Antibody Fv mutations against a HicB family protein

The binder covers a helix face, adjoining strands and proline-bearing loops on its target, a predicted nuclease of the RNase H fold, HicB family, from Opitutus sp. GAS368.

Target sequence: MRQVVIYPGEDDQWVAVCTSLPGCISQGRTKDEAVTNTREAVVAFIEALVEDKLPVPPEKSETHVVVV

Starting Fv: VH: QVQLQQSRAELARPGASVKMSCKASGYSFTYYYLQWVKQRPGQALEWIGYIQPGGGFAKNNQKFKDKATLTADKSSSTAYMQLSSLTSDDSAVYYCARSVAVPLYWGQGTTLTVSS VL: DIVLTQSPAILSVTPGDSVSLSCRASQSAEGYLHWYQQRSHESPRLLITYHDYRYSGIPSRFSGNGSGTDFTLNINSVETEDFGMYFCQQWDGFRLTFGGGTKLEIK

Backbone model:
Amino acid sequence: MRQVVIYPGEDDQWVAVCTSLPGCISQGRTKDEAVTNTREAVVAFIEALVEDKLPVPPEKSETHVVVV
Amino acid sequence: QVQLQQSRAELARPGASVKMSCKASGYSFTYYYLQWVKQRPGQALEWIGYIQPGGGFAKNNQKFKDKATLTADKSSSTAYMQLSSLTSDDSAVYYCARSVAVPLYWGQGTTLTVSS
Amino acid sequence: DIVLTQSPAILSVTPGDSVSLSCRASQSAEGYLHWYQQRSHESPRLLITYHDYRYSGIPSRFSGNGSGTDFTLNINSVETEDFGMYFCQQWDGFRLTFGGGTKLEIK
Repeated sequence: MRQVVIYPGEDDQWVAVCTSLPGCISQGRTKDEAVTNTREAVVAFIEALVEDKLPVPPEKSETHVVVV
Repeated sequence: QVQLQQSRAELARPGASVKMSCKASGYSFTYYYLQWVKQRPGQALEWIGYIQPGGGFAKNNQKFKDKATLTADKSSSTAYMQLSSLTSDDSAVYYCARSVAVPLYWGQGTTLTVSS
Repeated sequence: DIVLTQSPAILSVTPGDSVSLSCRASQSAEGYLHWYQQRSHESPRLLITYHDYRYSGIPSRFSGNGSGTDFTLNINSVETEDFGMYFCQQWDGFRLTFGGGTKLEIK
């Protein structure tokens, strides 16, 4: 399982970032669309890393959001 | 085998536009990022932007927002970059590269020369 | 934007020398920094990913290390085919950034 951070992006898009997979970013016009797109992207991203013989980063167990 | 075949060298006049291509083979075109990178002679690599053909979205480096337009044709597995309002500063080699976390497979480059 | 600063800009060495190339990031890169080689008239070639993972097929004389903002590419016993440009690169989730490069040239 991979953690995903979702936030508003440019041009009325929602951005979804898989923080444990650098570069695994998806967008959608709604939060639900962004999540759906990210779910597919995570699977494809991991498969591509394996195909390219690149390391698959492990899922980090903690994601913290703080106010600074 | 993953291959990225770029279009041939271009010669253009200032003020013109050119459209160069990057034909992909050997992988699922729609699920990977295709990055575009500029390199002037003897200079560093400069990121132009990417396109994700499956999602139909692109992101440009803000420096190239009005310079480069990135598109893709899924049926031919080909990405395109159009450069507009050409100046001598646009004379460079342009690379495409397939990436997930890191650009791994690179095209051979397309040389653009802009001269009066 | 994350700025990657490479040093030195030029290294002049004799084959057989060992060298270290520096890449400093303006913000923590936390192990997501990569190294490329570019020989004259060629496309870039991935050497090291995740700052210290030597990619498949890369000679063992190449190694990477570092943490936080400071990263190093090491070349033990430089060979004649190693001359060319070396770049670090980082992905910040939205933008790819490259360092300015280090030219490795024959003395």

Every complex here is modeled, so structures and binding outcomes alike are predictions, not measurements. Numbering is sequential along each chain. Binder residues carry VH or VL, and unprefixed residues are the target's. Each mutant is made from, and compared with, the best design so far, called the template.

1. Q: VH takes F to L at position 57, and VL takes F to E at position 94. VH F57 grazes I25 and Q27, while VL F94 rests on Y7, V15 and I25. Does this undermine predicted binding? A: No, it keeps pace, and the template stays. VH L57 grazes the same pair, and VL E94 only brushes I25, so neither ring seems essential.

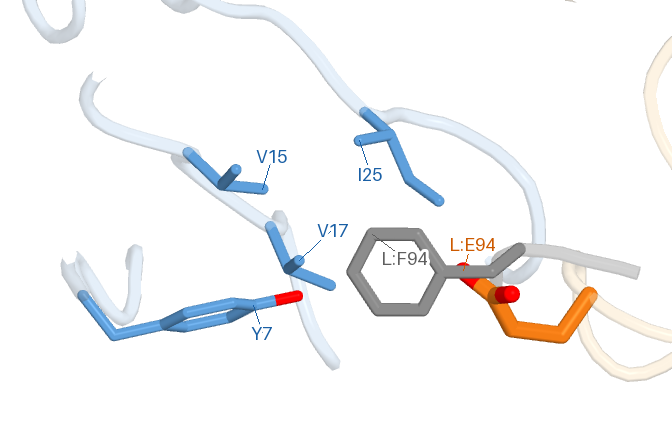
VL F to E at position 94, old side chain gray and new orange, with target Y7, V15, V17 and I25 in blue. Only one of the repeated predictions is pictured each time, with dashes for its possible hydrogen bonds; a bond that most other predictions lack is treated as absent in the text.

2. Q: VH takes S to T at position 28 and F to S at 29, neither previously in steady contact. VL takes F to E at 94, replacing the ring on Y7, V15 and I25. Tighter or looser? A: Tighter, by prediction, and this becomes the template. VH T28 and VH S29 hydrogen-bond to E51, the latter also meets A48, and VH Y31 bonds to the G23 and I25 backbone. Since the VL mutation brings no evident gain in mutant 1, the VH pair is probably responsible.

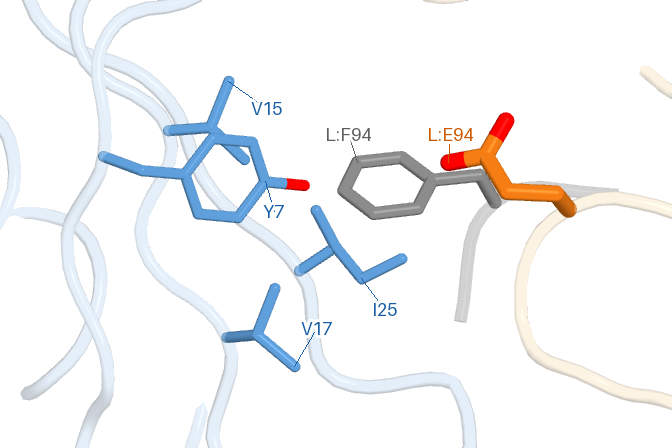
VL F to E at position 94, with target Y7, V15, V17 and I25.

3. Q: VH takes V to T at position 100 and L to Y at 104, and VL takes W to Y at 91. VH V100 covers F45, A48 and L49, VH L104 meets D52, and VL W91 skims P22 and G23. Is binding left intact? A: No, predicted binding is severely impaired. No reliable complex emerges, so the new contacts are unknown. Possibly threonine's hydroxyl suits the hydrophobic helix face poorly.

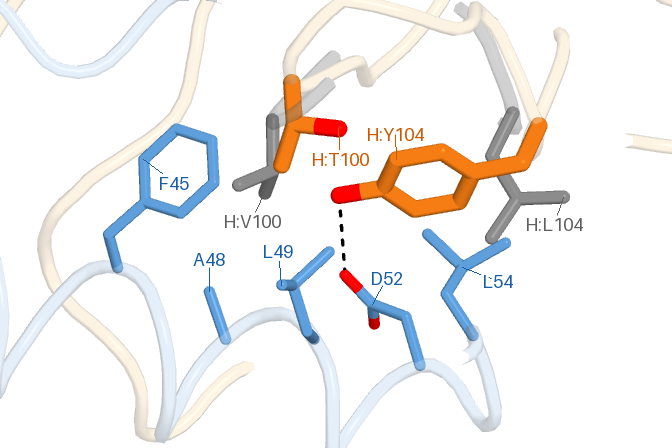
VH V to T at position 100 and L to Y at 104, with target F45, A48, L49 and D52.

4. Q: VH takes Y to T at position 31, and VL takes Y to R at 55 and W to Y at 91. Besides its backbone bonds, VH Y31 covers A41, A44 and F45. VL Y55 holds L54 and the D52 backbone, and VL W91 skims P22 and G23. Does this undermine predicted binding? A: Yes, it does. VH T31 only grazes A41 and A44, VL R55 loses steady contact, and VL Y91 meets G23. Lost aromatic packing is a plausible cause.

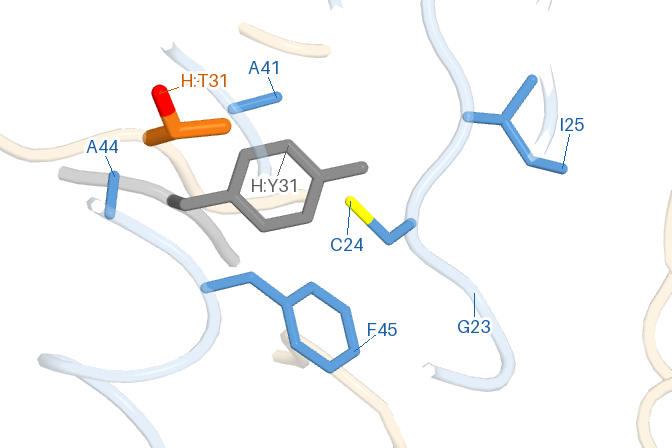
VH Y to T at position 31, with target G23, I25, A41, A44 and F45.

5. Q: VH takes Y to I at position 27, and VL takes E to D at 94. The old residues brush E51 and I25, respectively. Tighter or looser predicted binding? A: Neither, really, so the template stays. Neither replacement makes steady contact, suggesting those glancing touches contribute little.

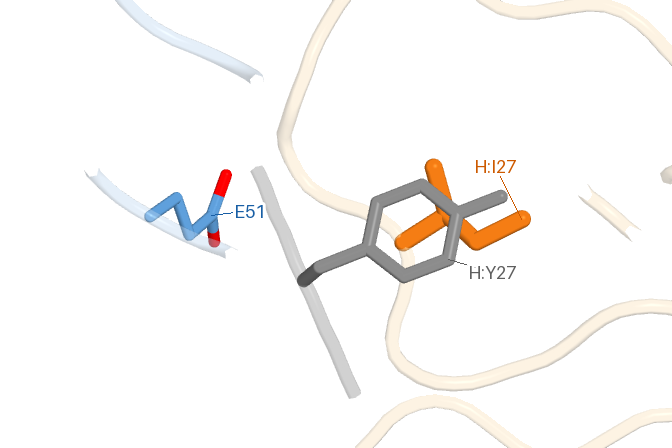
VH Y to I at position 27, with target E51.

6. Q: VH takes F to I at position 57 and A to G at 101, and VL takes Y to V at 55. VH F57 rests on Q27, VH A101 skims P22, F45 and L49, and VL Y55 holds D52 and L54. Is binding left intact? A: No, it is predicted to weaken. VH I57 keeps Q27, but VH G101 loses L49, VL V55 loses D52, and VH S29 loses a bond to E51. Small losses may be adding up.

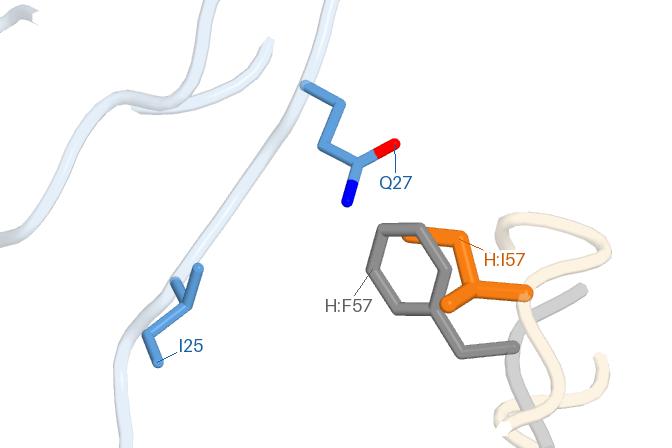
VH F to I at position 57, with target I25 and Q27.

7. Q: VH takes G to N at position 26, Y to F at 31 and V to I at 102. The first site has no steady contact, the second bridges the helix and the G23 and I25 backbone, and the third meets L54. Does this undermine predicted binding? A: No, it keeps pace, and the template stays. VH F31 loses the hydrogen bonds but still covers A41, A44 and F45, and VH I102 keeps L54. Alongside mutant 4, this suggests the ring matters more than its hydroxyl.

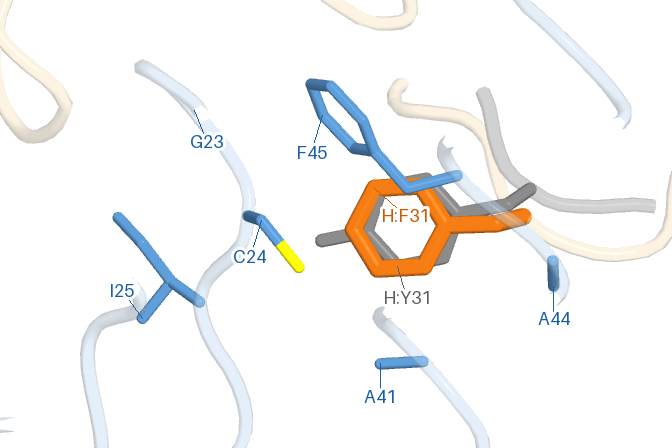
VH Y to F at position 31, with target G23, I25, A41, A44 and F45.

8. Q: VL takes G to Y at position 31, which lacks steady contact, and Y to V at 55, which holds D52 and L54. Tighter or looser? A: Tighter in the model, giving a new template. VL Y31 stays clear and VL V55 merely grazes L54. However, VL E30 gains a salt bridge to K60, VL Y32 reaches P57, and VL Y50 reaches P58. The benefit therefore looks indirect.

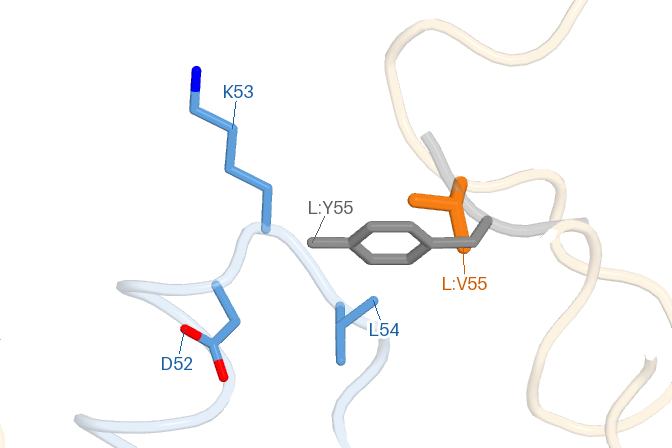
VL Y to V at position 55, with target D52, K53 and L54.

9. Q: VH takes T to S at position 28 and V to G at 102, and VL takes Y to F at 32. VH T28 bonds to E51, VH V102 brushes L54, and VL Y32 lies against P22 and P57. Is binding left intact? A: No, predicted binding falls sharply. VH S28 only grazes E51, VH S29 loses a bond to it, VH G102 disengages, and VL F32 keeps just P22. The eroded E51 network is a likely contributor.

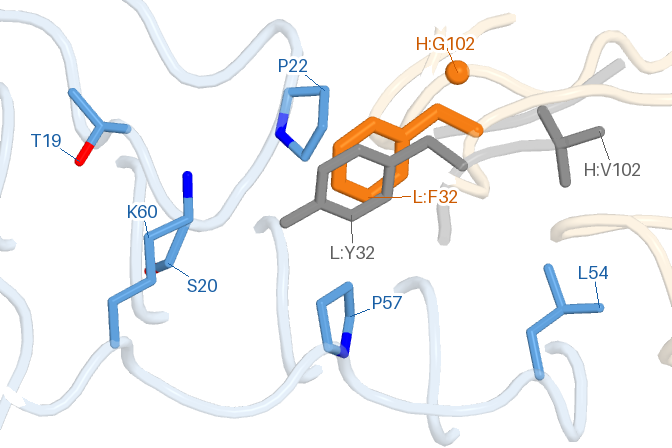
VL Y to F at position 32 and VH V to G at 102, with target P22, L54 and P57.

10. Q: VH takes S to N at position 29, L to V at 104 and Y to F at 105. In order, the old residues hold A48 and E51, cover D52 and L54, and brush D52. Does this undermine predicted binding? A: Yes, greatly. VH N29 trades E51 for A44, and VH V104 only skims L54, though VH F105 settles against D52. Asparagine may be too long for the E51 bonds, and valine too short to replace leucine.

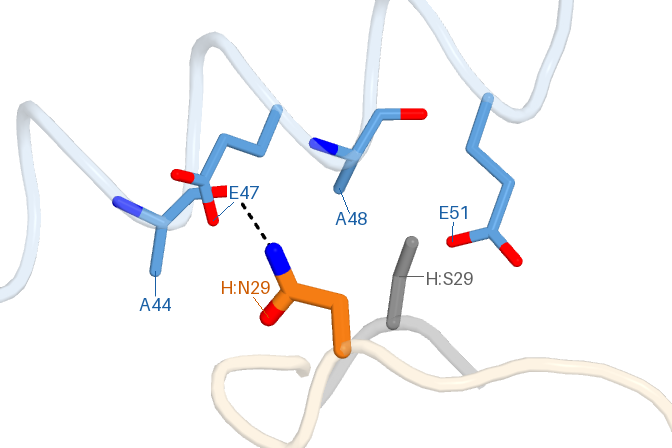
VH S to N at position 29, with target A44, E47, A48 and E51.

11. Q: VH takes Y to D at position 33, which bonds to the G23 backbone, and VL takes G to L at 93, which grazes G23 and I25. Tighter or looser? A: The prediction is tighter, and both mutations join the template. VH D33 only brushes G23 and I25, but VL L93 nestles against Y7 and V17, while VH Y50 and VH Q52 engage I25. Better coverage of the hydrophobic strands probably outweighs the lost bond.

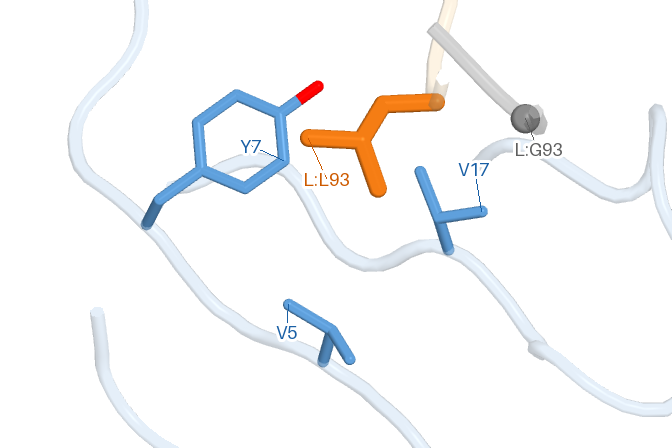
VL G to L at position 93, the old binder overlaid on the new pose, with target V5, Y7 and V17.

12. Q: VH takes L to I at position 34, F to L at 57 and A to G at 101. The first site lacks steady contact, the second covers I25, S26 and Q27, and the third meets F45. Is binding left intact? A: Yes, and it is predicted to improve, making this the template. VH I34 stays clear, VH L57 keeps I25 and Q27, VH G101 touches only lightly, and VH L104 regains L54. These contacts do not clearly explain the gain.

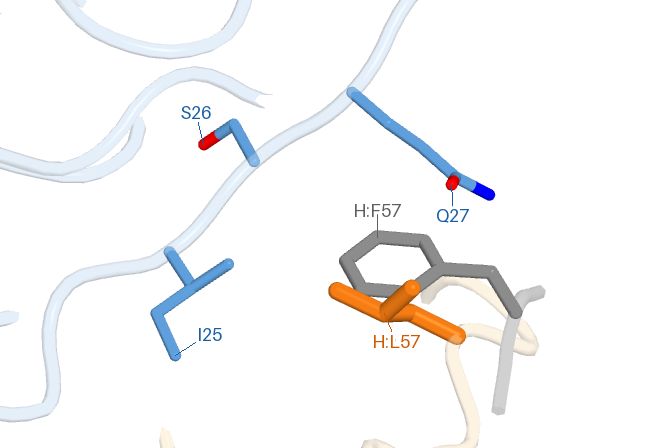
VH F to L at position 57, with target I25, S26 and Q27.

13. Q: VH takes P to I at position 103, which lacks steady contact. VL takes Y to F at 32, which covers P22 and P57, and W to R at 91, which covers G23 and I25. Does this undermine predicted binding? A: Yes, it suffers. VH I103 stays clear and VL F32 keeps both prolines, but VL R91 loses I25, and VL E94 stops packing against Y7 and V15. A charge may suit this nonpolar spot poorly, and losing proline may loosen the VH loop.

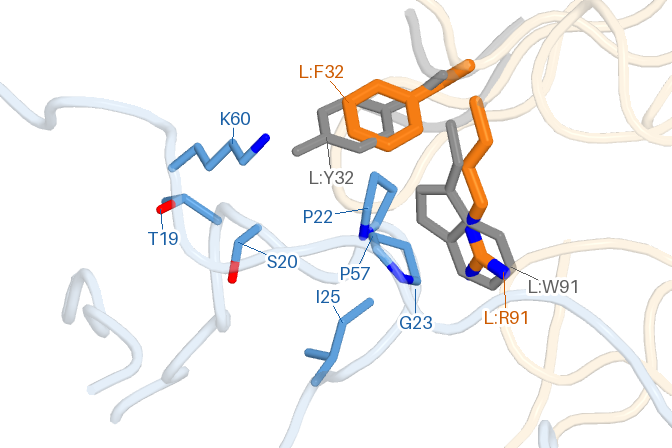
VL Y to F at position 32 and W to R at 91, with target P22, G23, I25 and P57.

14. Q: VH takes G to S at position 55, and VL takes R to E at 95. Neither old residue steadily touches the target. Tighter or looser predicted binding? A: Neither, really, and the template stays. Both replacements remain off the interface, which likely explains why even a charge reversal is tolerated.

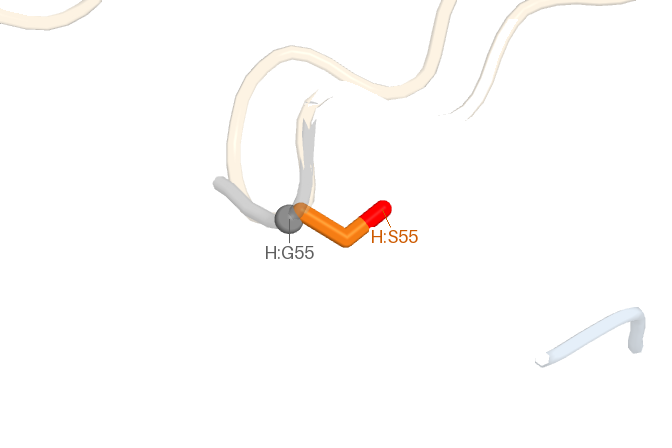
VH G to S at position 55, with no target residue near enough to draw.

15. Q: VL takes Y to F at position 32, D to S at 52 and E to Q at 94. VL Y32 covers P22 and P57, VL D52 lacks steady contact, and VL E94 bonds to Y7 and meets V15 and I25. Is binding left intact? A: Yes, predicted binding is essentially untouched, and the template stays. VL F32 adds S20, VL S52 stays clear, and VL Q94 preserves glutamate's contacts. The removed hydroxyl and charges appear dispensable.

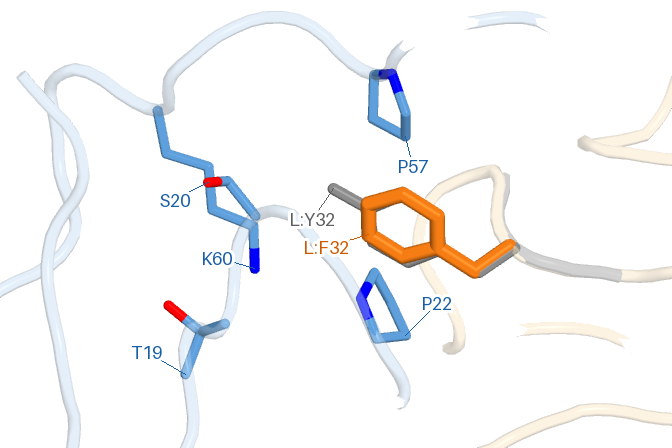
VL Y to F at position 32, with target S20, P22 and P57.

The best design is mutant 12, which also carries the mutations of mutants 2, 8 and 11. Its interface is confidently modeled, and it is predicted to bind far better than the start.

Final Fv: VH: QVQLQQSRAELARPGASVKMSCKASGYTSTYYDIQWVKQRPGQALEWIGYIQPGGGLAKNNQKFKDKATLTADKSSSTAYMQLSSLTSDDSAVYYCARSVGVPLYWGQGTTLTVSS VL: DIVLTQSPAILSVTPGDSVSLSCRASQSAEYYLHWYQQRSHESPRLLITYHDYRVSGIPSRFSGNGSGTDFTLNINSVETEDFGMYFCQQWDLERLTFGGGTKLEIK

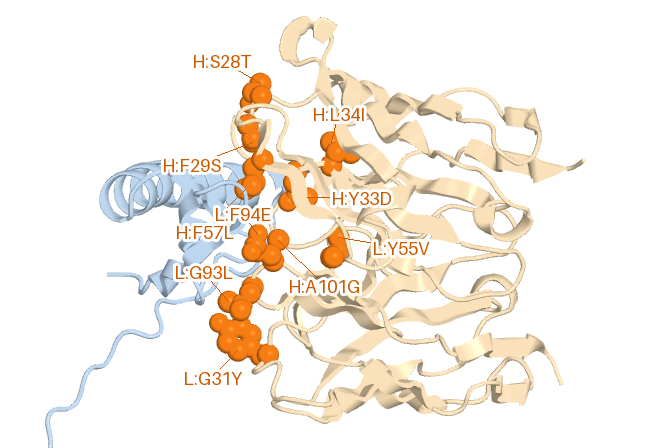
The final complex, target pale blue and binder pale orange, with side chains that differ from the start as orange spheres.

On the target's helix, the predictions favor small hydroxyl side chains at VH 28 and 29 for E51, and an aromatic ring at VH 31 for A41, A44 and F45. They also favor keeping aliphatic VH V100 over F45, A48 and L49, and VH L104 against D52 and L54, with VH R98 pairing with D52.

On the strands, the favored design places hydrophobic VH L57, VL W91 and VL L93, with either glutamate or glutamine serving at VL 94 to bond to Y7. On the loops, rings at VL 32, 50 and 53 cover the prolines, and acidic VL E30 meets K60.

The predictions disfavor dismantling the E51 bonds, removing the ring at VH 31, making VH 100 polar, resizing VH L104 or replacing VL W91. Each caution is an inference, because those mutations always come with others.